The binder covers a largely helical surface on the Toprim domain of the recombination protein RecR from Acidothermus cellulolyticus, where leucines, an alanine and a proline lie among charged side chains.

The target's sequence is: TVLCVVEEPKDVVAIEKTREFHGRYHVLGGAISPIDGIGPDDLRIRELLQRLADGTVKELILATDPNLEGEATATYLARLVKPLGVRVTRLASGLP

The starting design, an 89-residue minibinder, is: MRIKLKGGQIINMKISVESRKKDGKTYYVLILTTKYGSEELPFASKKEARKFARQLWSALLGNLKSPEAKRTFNRIMKTFEEALKKAEQ

Predicted structure:
């Protein structure tokens, strides 16, 4: 199973419109932003970990925005989930 | 240590903590090592590292209603606290 991680619900719609992805989505509810005071605890990361715990997700696609906050979020998540044996792929631009 | 996650997945993980300094400020790095490699997670304080560790393991082990999951959680947190204590000077 492939799980695609996005920042906001609108990102799911954008990716679905490409018709190139047929897996499932996890919506974080934002991105890590020191300027806005948004840290990892403010995002739906606990829920993501619970979805990963049963071992059915073999690949996680990090589709956060291609900006400083989106890259910081992707880096944090990759560090968090790689020890669990999940293959992590970063989308370079967020959308094709 | 051998950890059985929610849903039955088993991982072998080493949990360690280092203290480091940047610009005169002490911070802590949680290091999780498995057969897939080592990953570092930085925290500004021990309080933040503890909060994260409790959240991480409660998420990965489930809601801890199972006695087995609760025993595993307690074992992991004991190992984490020992590692955090060793990281202090």
């Amino acid at each position: 199973t492939v799980l695609c991680v996005v920042e906001e619900p609108k990102d799911v719609v954008a990716i679905e419109k490409t018709r190139e992805f047929h897996g499932r989505y996890h919506v974080l509810g934002g991105a890590i932003s020191p300027i806005d005071g948004i840290g990892p605890d403010d995002l739906r990361i606990r829920e993501l970990l619970q979805r990963l715990a049963d071992g059915t997700v073999k690949e996680l696609i990090l589709a956060t925005d291609p900006n400083l906050e989106g890259e910081a979020t992707a880096t944090y998540l990759a560090r968090l989930v790689k020890p669990l044996g999940v293959r992590v792929t970063r989308l370079a631009s967020g959308l094709p | 240590m051998r950890i059985k996650l929610k849903g039955g997945q088993i991982i072998n993980m080493k949990i360690s903590v280092e203290s480091r300094k940047k610009d005169g400020k002490t911070y802590y790095v949680l290091i999780l090592t498995t057969k897939y490699g080592s990953e570092e997670l930085p925290f500004a304080s021990k309080k933040e590292a503890r909060k994260f560790a409790r959240q991480l393991w409660s998420a990965l082990l489930g809601n801890l209603k199972s006695p087995e999951a609760k025993r595993t959680f307690n074992r992991i947190m004991k190992t984490f606290e020992e590692a955090l204590k060793k990281a202090e000077q």

One stretch of this surface carries the target's D41, R46, L49 and A53, and another its R79, L80, K82, P83 and L84. The binder meets them with a helix, several strands and adjoining loops. All structures and changes in binding here come from computation, and none has been measured. Each mutant is built on and compared with the current lead, initially the starting design.

Q: L60, in the binder's helix, rests against the target's L49, A53 and L84. What does L60K do?

A: It brings a large predicted loss, with no reliable model of the complex. A charged lysine is probably costly to bury among these nonpolar residues.

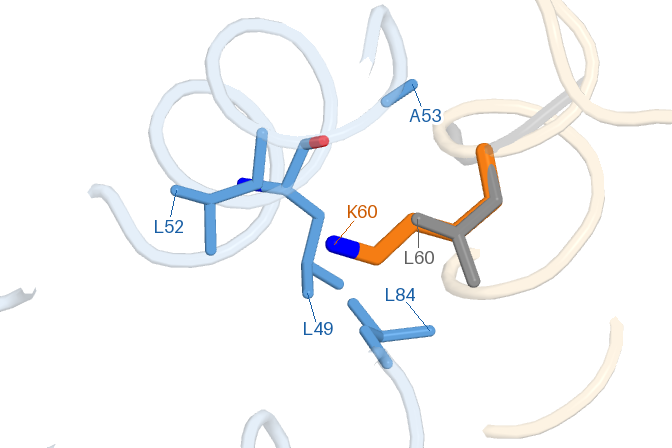
L60K is overlaid on the earlier design's pose, with the old side chain gray, the new one orange, and target L49, L52, A53 and L84 blue. Here and below, any dashes link polar atoms that lie close in one sampled model; a bond that most other predictions lack is treated as absent in the text.

Q: In the same helix, S58 hydrogen bonds to target R46. How does S58Y fare?

A: Predicted binding is far weaker, and the binder's placement becomes uncertain. The bulky ring may not fit where a small serine meets the arginine.

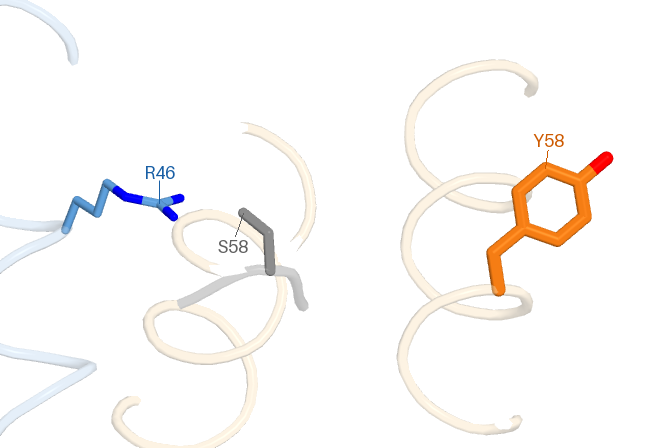
S58Y is laid onto the earlier pose beside target R46.

Q: The binder's strand residue E39 lies against target R79, K82 and P83. What follows from E39Q?

A: The substitution is predicted to diminish binding sharply, leaving no dependable pose. Glutamine keeps the shape but drops the charge, so attraction to the target's arginine and lysine probably matters.

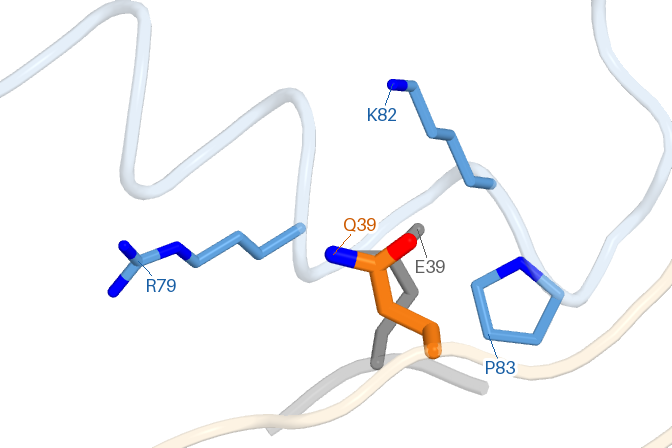
E39Q appears with target R79, K82 and P83.

Q: In the binder's loops, G7 grazes target D54 and Y36 covers target L84 and G85, while its helical Q55 makes a backbone hydrogen bond with target R46. What about G7S, Y36N and Q55E together?

A: The predicted loss is large, and no convincing complex emerges. Losing the tyrosine's packing could contribute, but this mutant cannot separate the three effects.

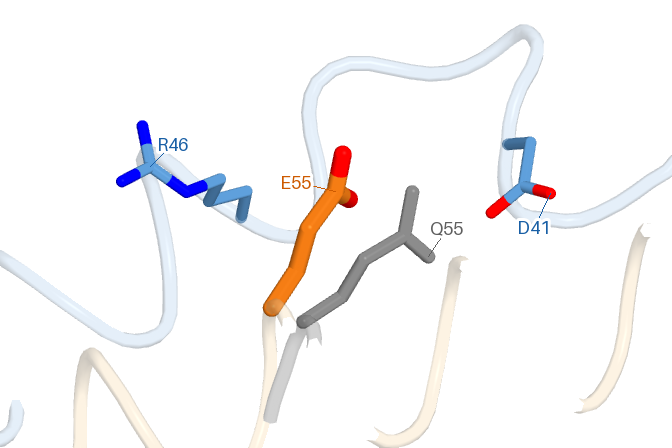
Q55E is shown with target D41 and R46.

Q: Back at the glutamate beside target R79, K82 and P83, what does E39F do?

A: Predicted binding is much weaker, with no trustworthy pose. Like glutamine, phenylalanine is uncharged, which supports the inference that this position needs its negative charge.

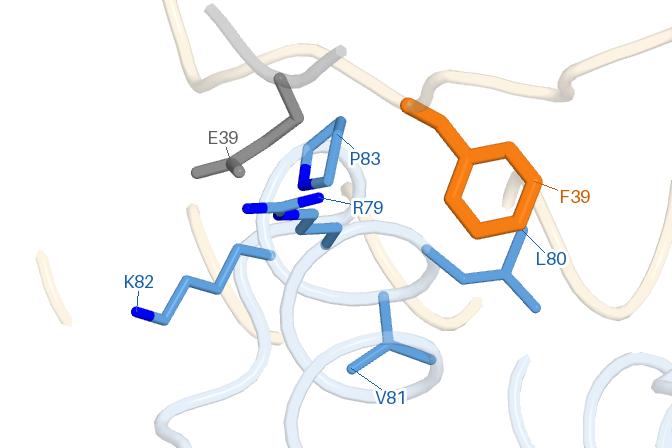
E39F is superimposed on the earlier pose with target R79, L80, V81, K82 and P83.

Q: N12, on a binder strand, has no lasting contact with the target. What comes of N12D?

A: There is a predicted gain, and this mutant becomes the current lead. D12 makes no steady contact either, and binder Q9 loses a hydrogen bond to the backbone of target G55. The contacts do not explain the gain.

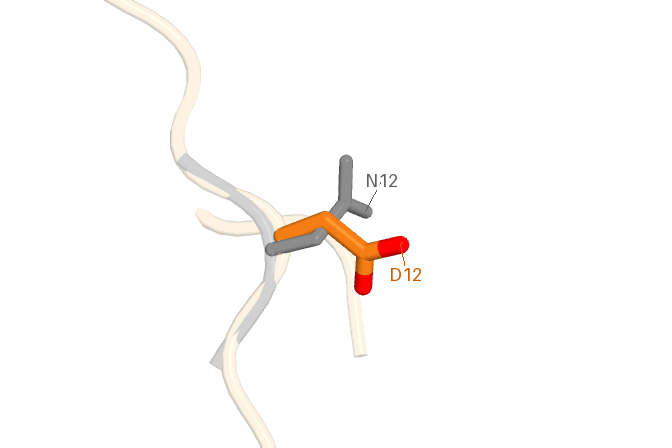
N12D is shown with no target residue near enough to draw.

Q: Binder Y36 covers target L84 and G85, binder Q55 now only brushes target D41 and R46, and binder S58 hydrogen bonds to that arginine. How do Y36N, Q55E and S58D fare together?

A: They are predicted to diminish binding greatly, and the binder cannot be placed reliably. Removing the ring or crowding acids near target D41 might be responsible, though neither is isolated.

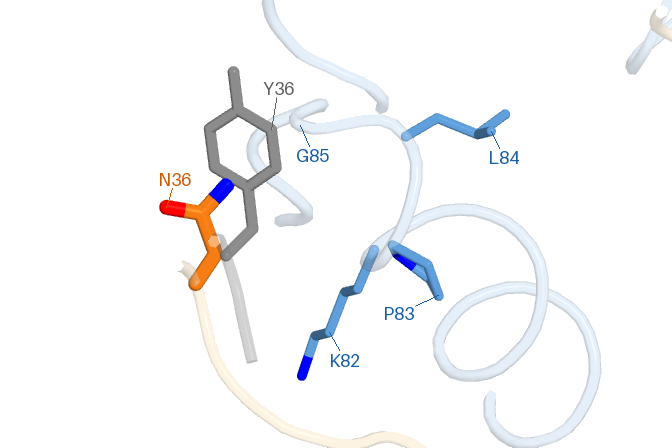
Y36N is drawn with target K82, P83, L84 and G85.

Q: L56, in the binder's helix, sits against target L49. What happens with L56Y?

A: A large predicted gain makes this the current lead. Y56 retains the contact with target L49, reaches target L80 and hydrogen bonds to its backbone. Tyrosine likely suits the spot because its ring spans the leucines while its hydroxyl finds a polar partner.

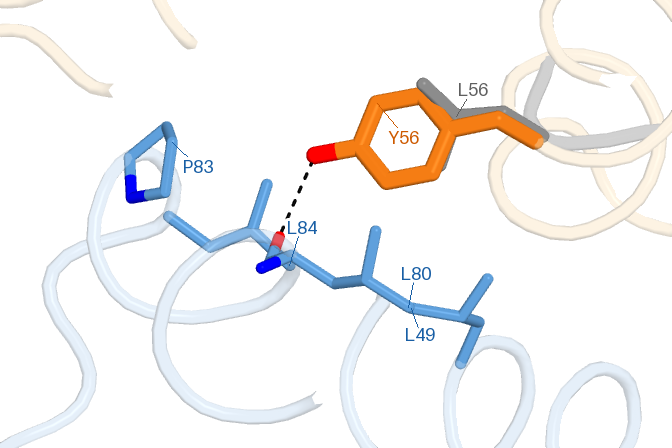
L56Y appears with target L49, L80, P83 and L84.

Q: The binder's strand residue S19 has no regular partner on the target. What does S19K change?

A: Predicted binding is about the same, and the current lead stays. The lysine finds no partner either, which probably explains the indifference.

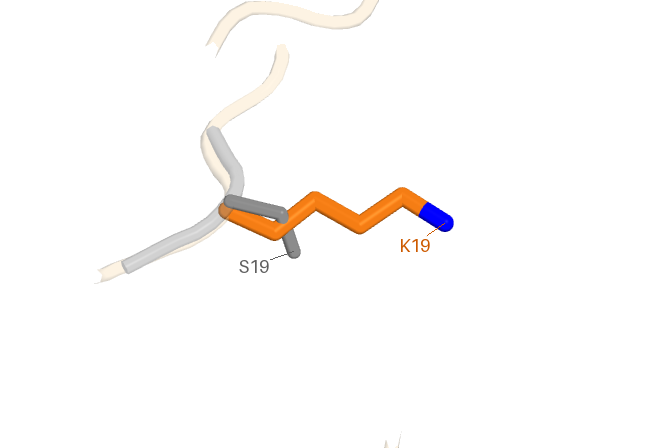
S19K is pictured with no target residue in drawing range.

Q: Binder Q55 lightly touches target D41 and R46. What does Q55E do alone?

A: Predicted binding holds level, so the substitution is set aside. E55 makes a backbone hydrogen bond with target R46 but approaches the like charge of target D41, and these effects may cancel. This suggests that the earlier combined losses involve the other substitutions, although the lead has since changed.

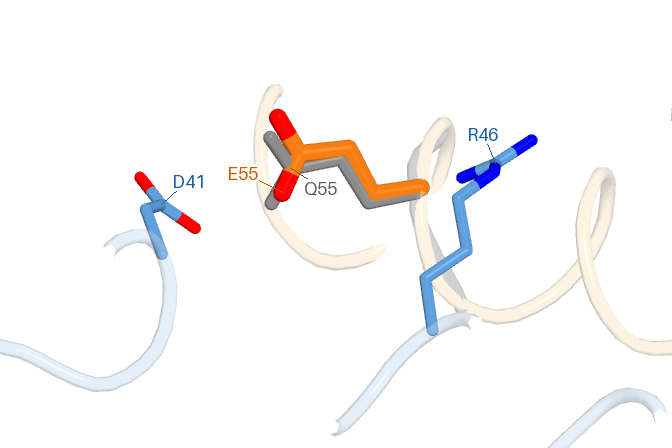
Q55E is seen beside target D41 and R46.

Q: Binder D12 still lacks a steady target contact. What if D12N restores the asparagine?

A: There is no appreciable predicted change, and D12 stays. N12 remains unengaged, while binder Q9 trades a hydrogen bond to the backbone of target A53 for one to that of target G55. The aspartate's earlier advantage may depend on the surrounding design.

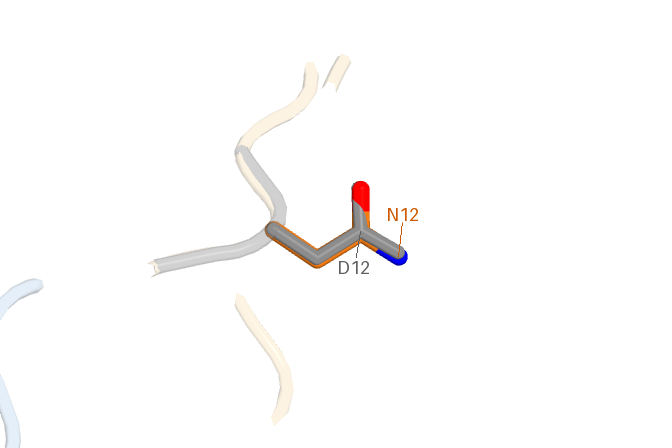
D12N is displayed with no target residue close enough to include.

Q: On the binder, strand residue L32 and loop residue T34 press against target P83, with T34 also hydrogen bonding to its backbone, and Y36 covers target L84 and G85. What do L32R, T34Y and Y36D do together?

A: Predicted binding is weaker. Binder R32 hydrogen bonds to the backbones of target R79 and L80, and binder Y34 lies on target K82 and P83, but the threonine's hydrogen bond disappears and binder D36 disengages. Binder L41 also shifts from target L80 to Y76. The new contacts apparently fail to repay those lost, though no single substitution can be blamed.

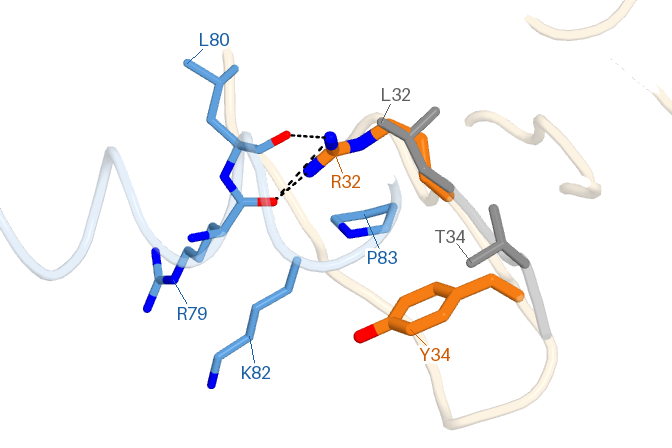
L32R and T34Y are shown with target R79, L80, K82 and P83.

Q: E40, on a binder strand, just grazes target R79. How does E40Y compare?

A: Predicted binding scarcely moves, and E40 is kept. Tyrosine also only grazes the arginine, so the position seems peripheral.

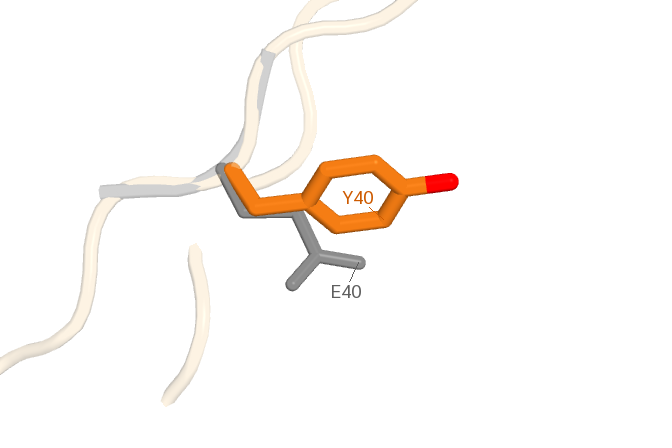
E40Y appears with no target residue near enough to draw.

Q: The binder's loop residue N63 hydrogen bonds to target R46 and Q50. What is the effect of N63S?

A: The prediction is essentially unchanged, and N63 remains. Serine holds no steady contact, so those hydrogen bonds may be worth little, perhaps because water can replace them.

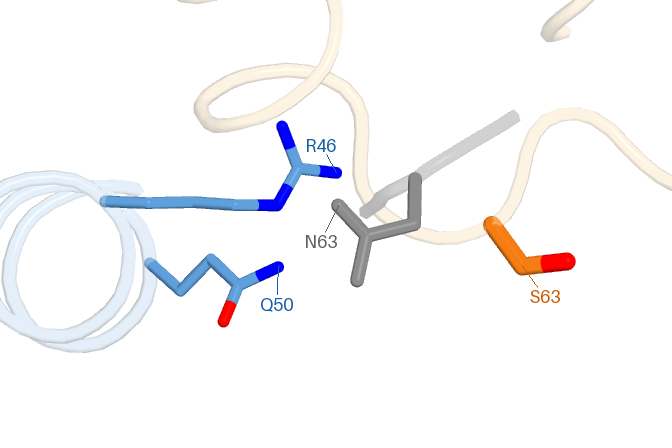
N63S is drawn with target R46 and Q50.

Q: The binder's strand residues S16 and S19 have no steady contacts, and its Q55 skims target D41 and R46. What comes of S16T, S19K and Q55D?

A: The combination is predicted to boost binding and becomes the current lead. T16 and K19 stay unengaged, while D55 makes a backbone hydrogen bond with target R46 despite the nearby like charge of target D41. S19K alone is neutral, as is Q55E with similar contacts, so the source of the gain is unclear.

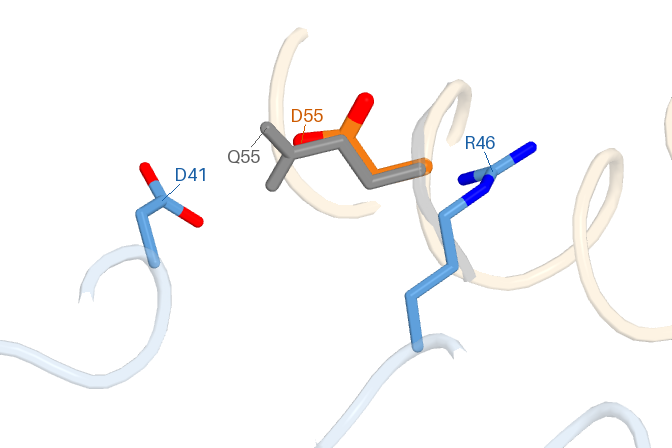
Q55D is pictured with target D41 and R46.

Q: I11, on a binder strand, leans on target L84. What does I11V do?

A: Predicted binding is comparable, and I11 stays. The shorter valine only brushes target P83, while binder Q9 gains hydrogen bonds to the backbones of target G55 and L84, possibly compensating.

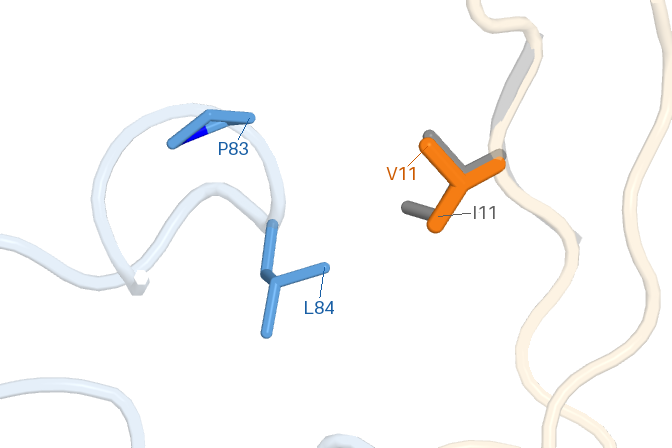
I11V is shown beside target P83 and L84.

Q: Binder E40 still makes only glancing contact with target R79. How does E40Y fare in the current lead?

A: Again the predicted effect is neutral, and the mutant is not kept. The ring hardly reaches the arginine, so it presumably adds little packing.

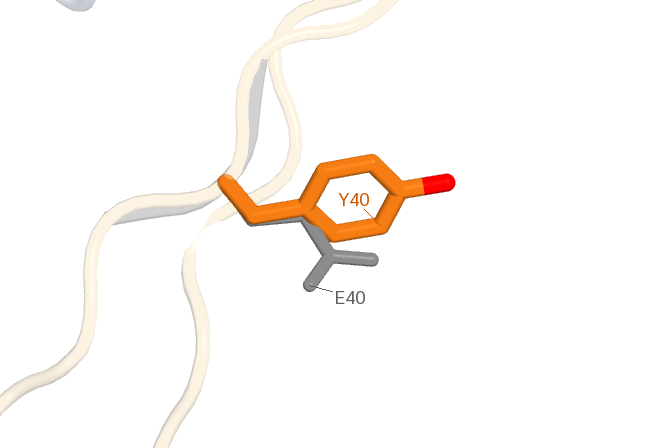
E40Y is seen with no target residue in drawing range.

Q: Binder L32 rests on target P83. What happens with L32W?

A: The result is a predicted loss. Tryptophan touches target L80 and P83, binder Y36 gains target P83, and binder Q9 hydrogen bonds to the backbone of target L84. However, binder E39 leaves target K82, and binder L41 exchanges target R79 and L80 for Y76. A larger residue here may displace its neighbours, consistent with the similar shift in the mutant containing L32R.

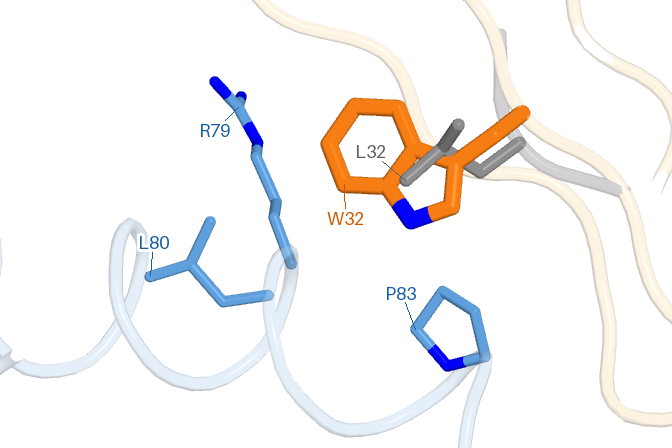
L32W appears with target R79, L80 and P83.

The best design overall carries N12D, S16T, S19K, Q55D and L56Y. Its predicted binding is far stronger than the starting design's, and its interface is modelled with confidence.

Its sequence is: MRIKLKGGQIIDMKITVEKRKKDGKTYYVLILTTKYGSEELPFASKKEARKFARDYWSALLGNLKSPEAKRTFNRIMKTFEEALKKAEQ

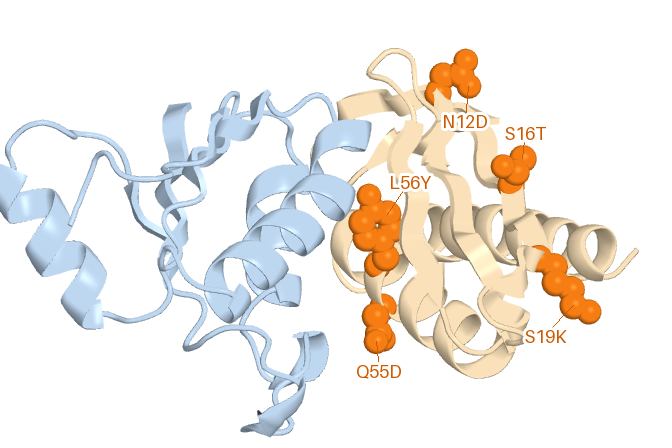
The whole final complex shows the target in pale blue, the binder in pale orange, and side chains that differ from the start as orange spheres.

The predictions favor a binder that covers the target's L49, A53, L80 and L84 with nonpolar surface. On the binder's helix, that means leucine at 60 and tyrosine at 56, whose ring and hydroxyl can both contribute. They also favor a small serine at binder position 58 beside target R46, an acid at 39 beside target R79 and K82, and a modest leucine at 32 against target P83. Keeping binder T34 and Y36 looks prudent, although that evidence comes only from combined substitutions.

Binder positions 11, 19, 40, 55 and 63 tolerate the single substitutions tried. What the predictions disfavor is a charge at 60, a bulky ring at 58 or 32, and removal of the negative charge at 39.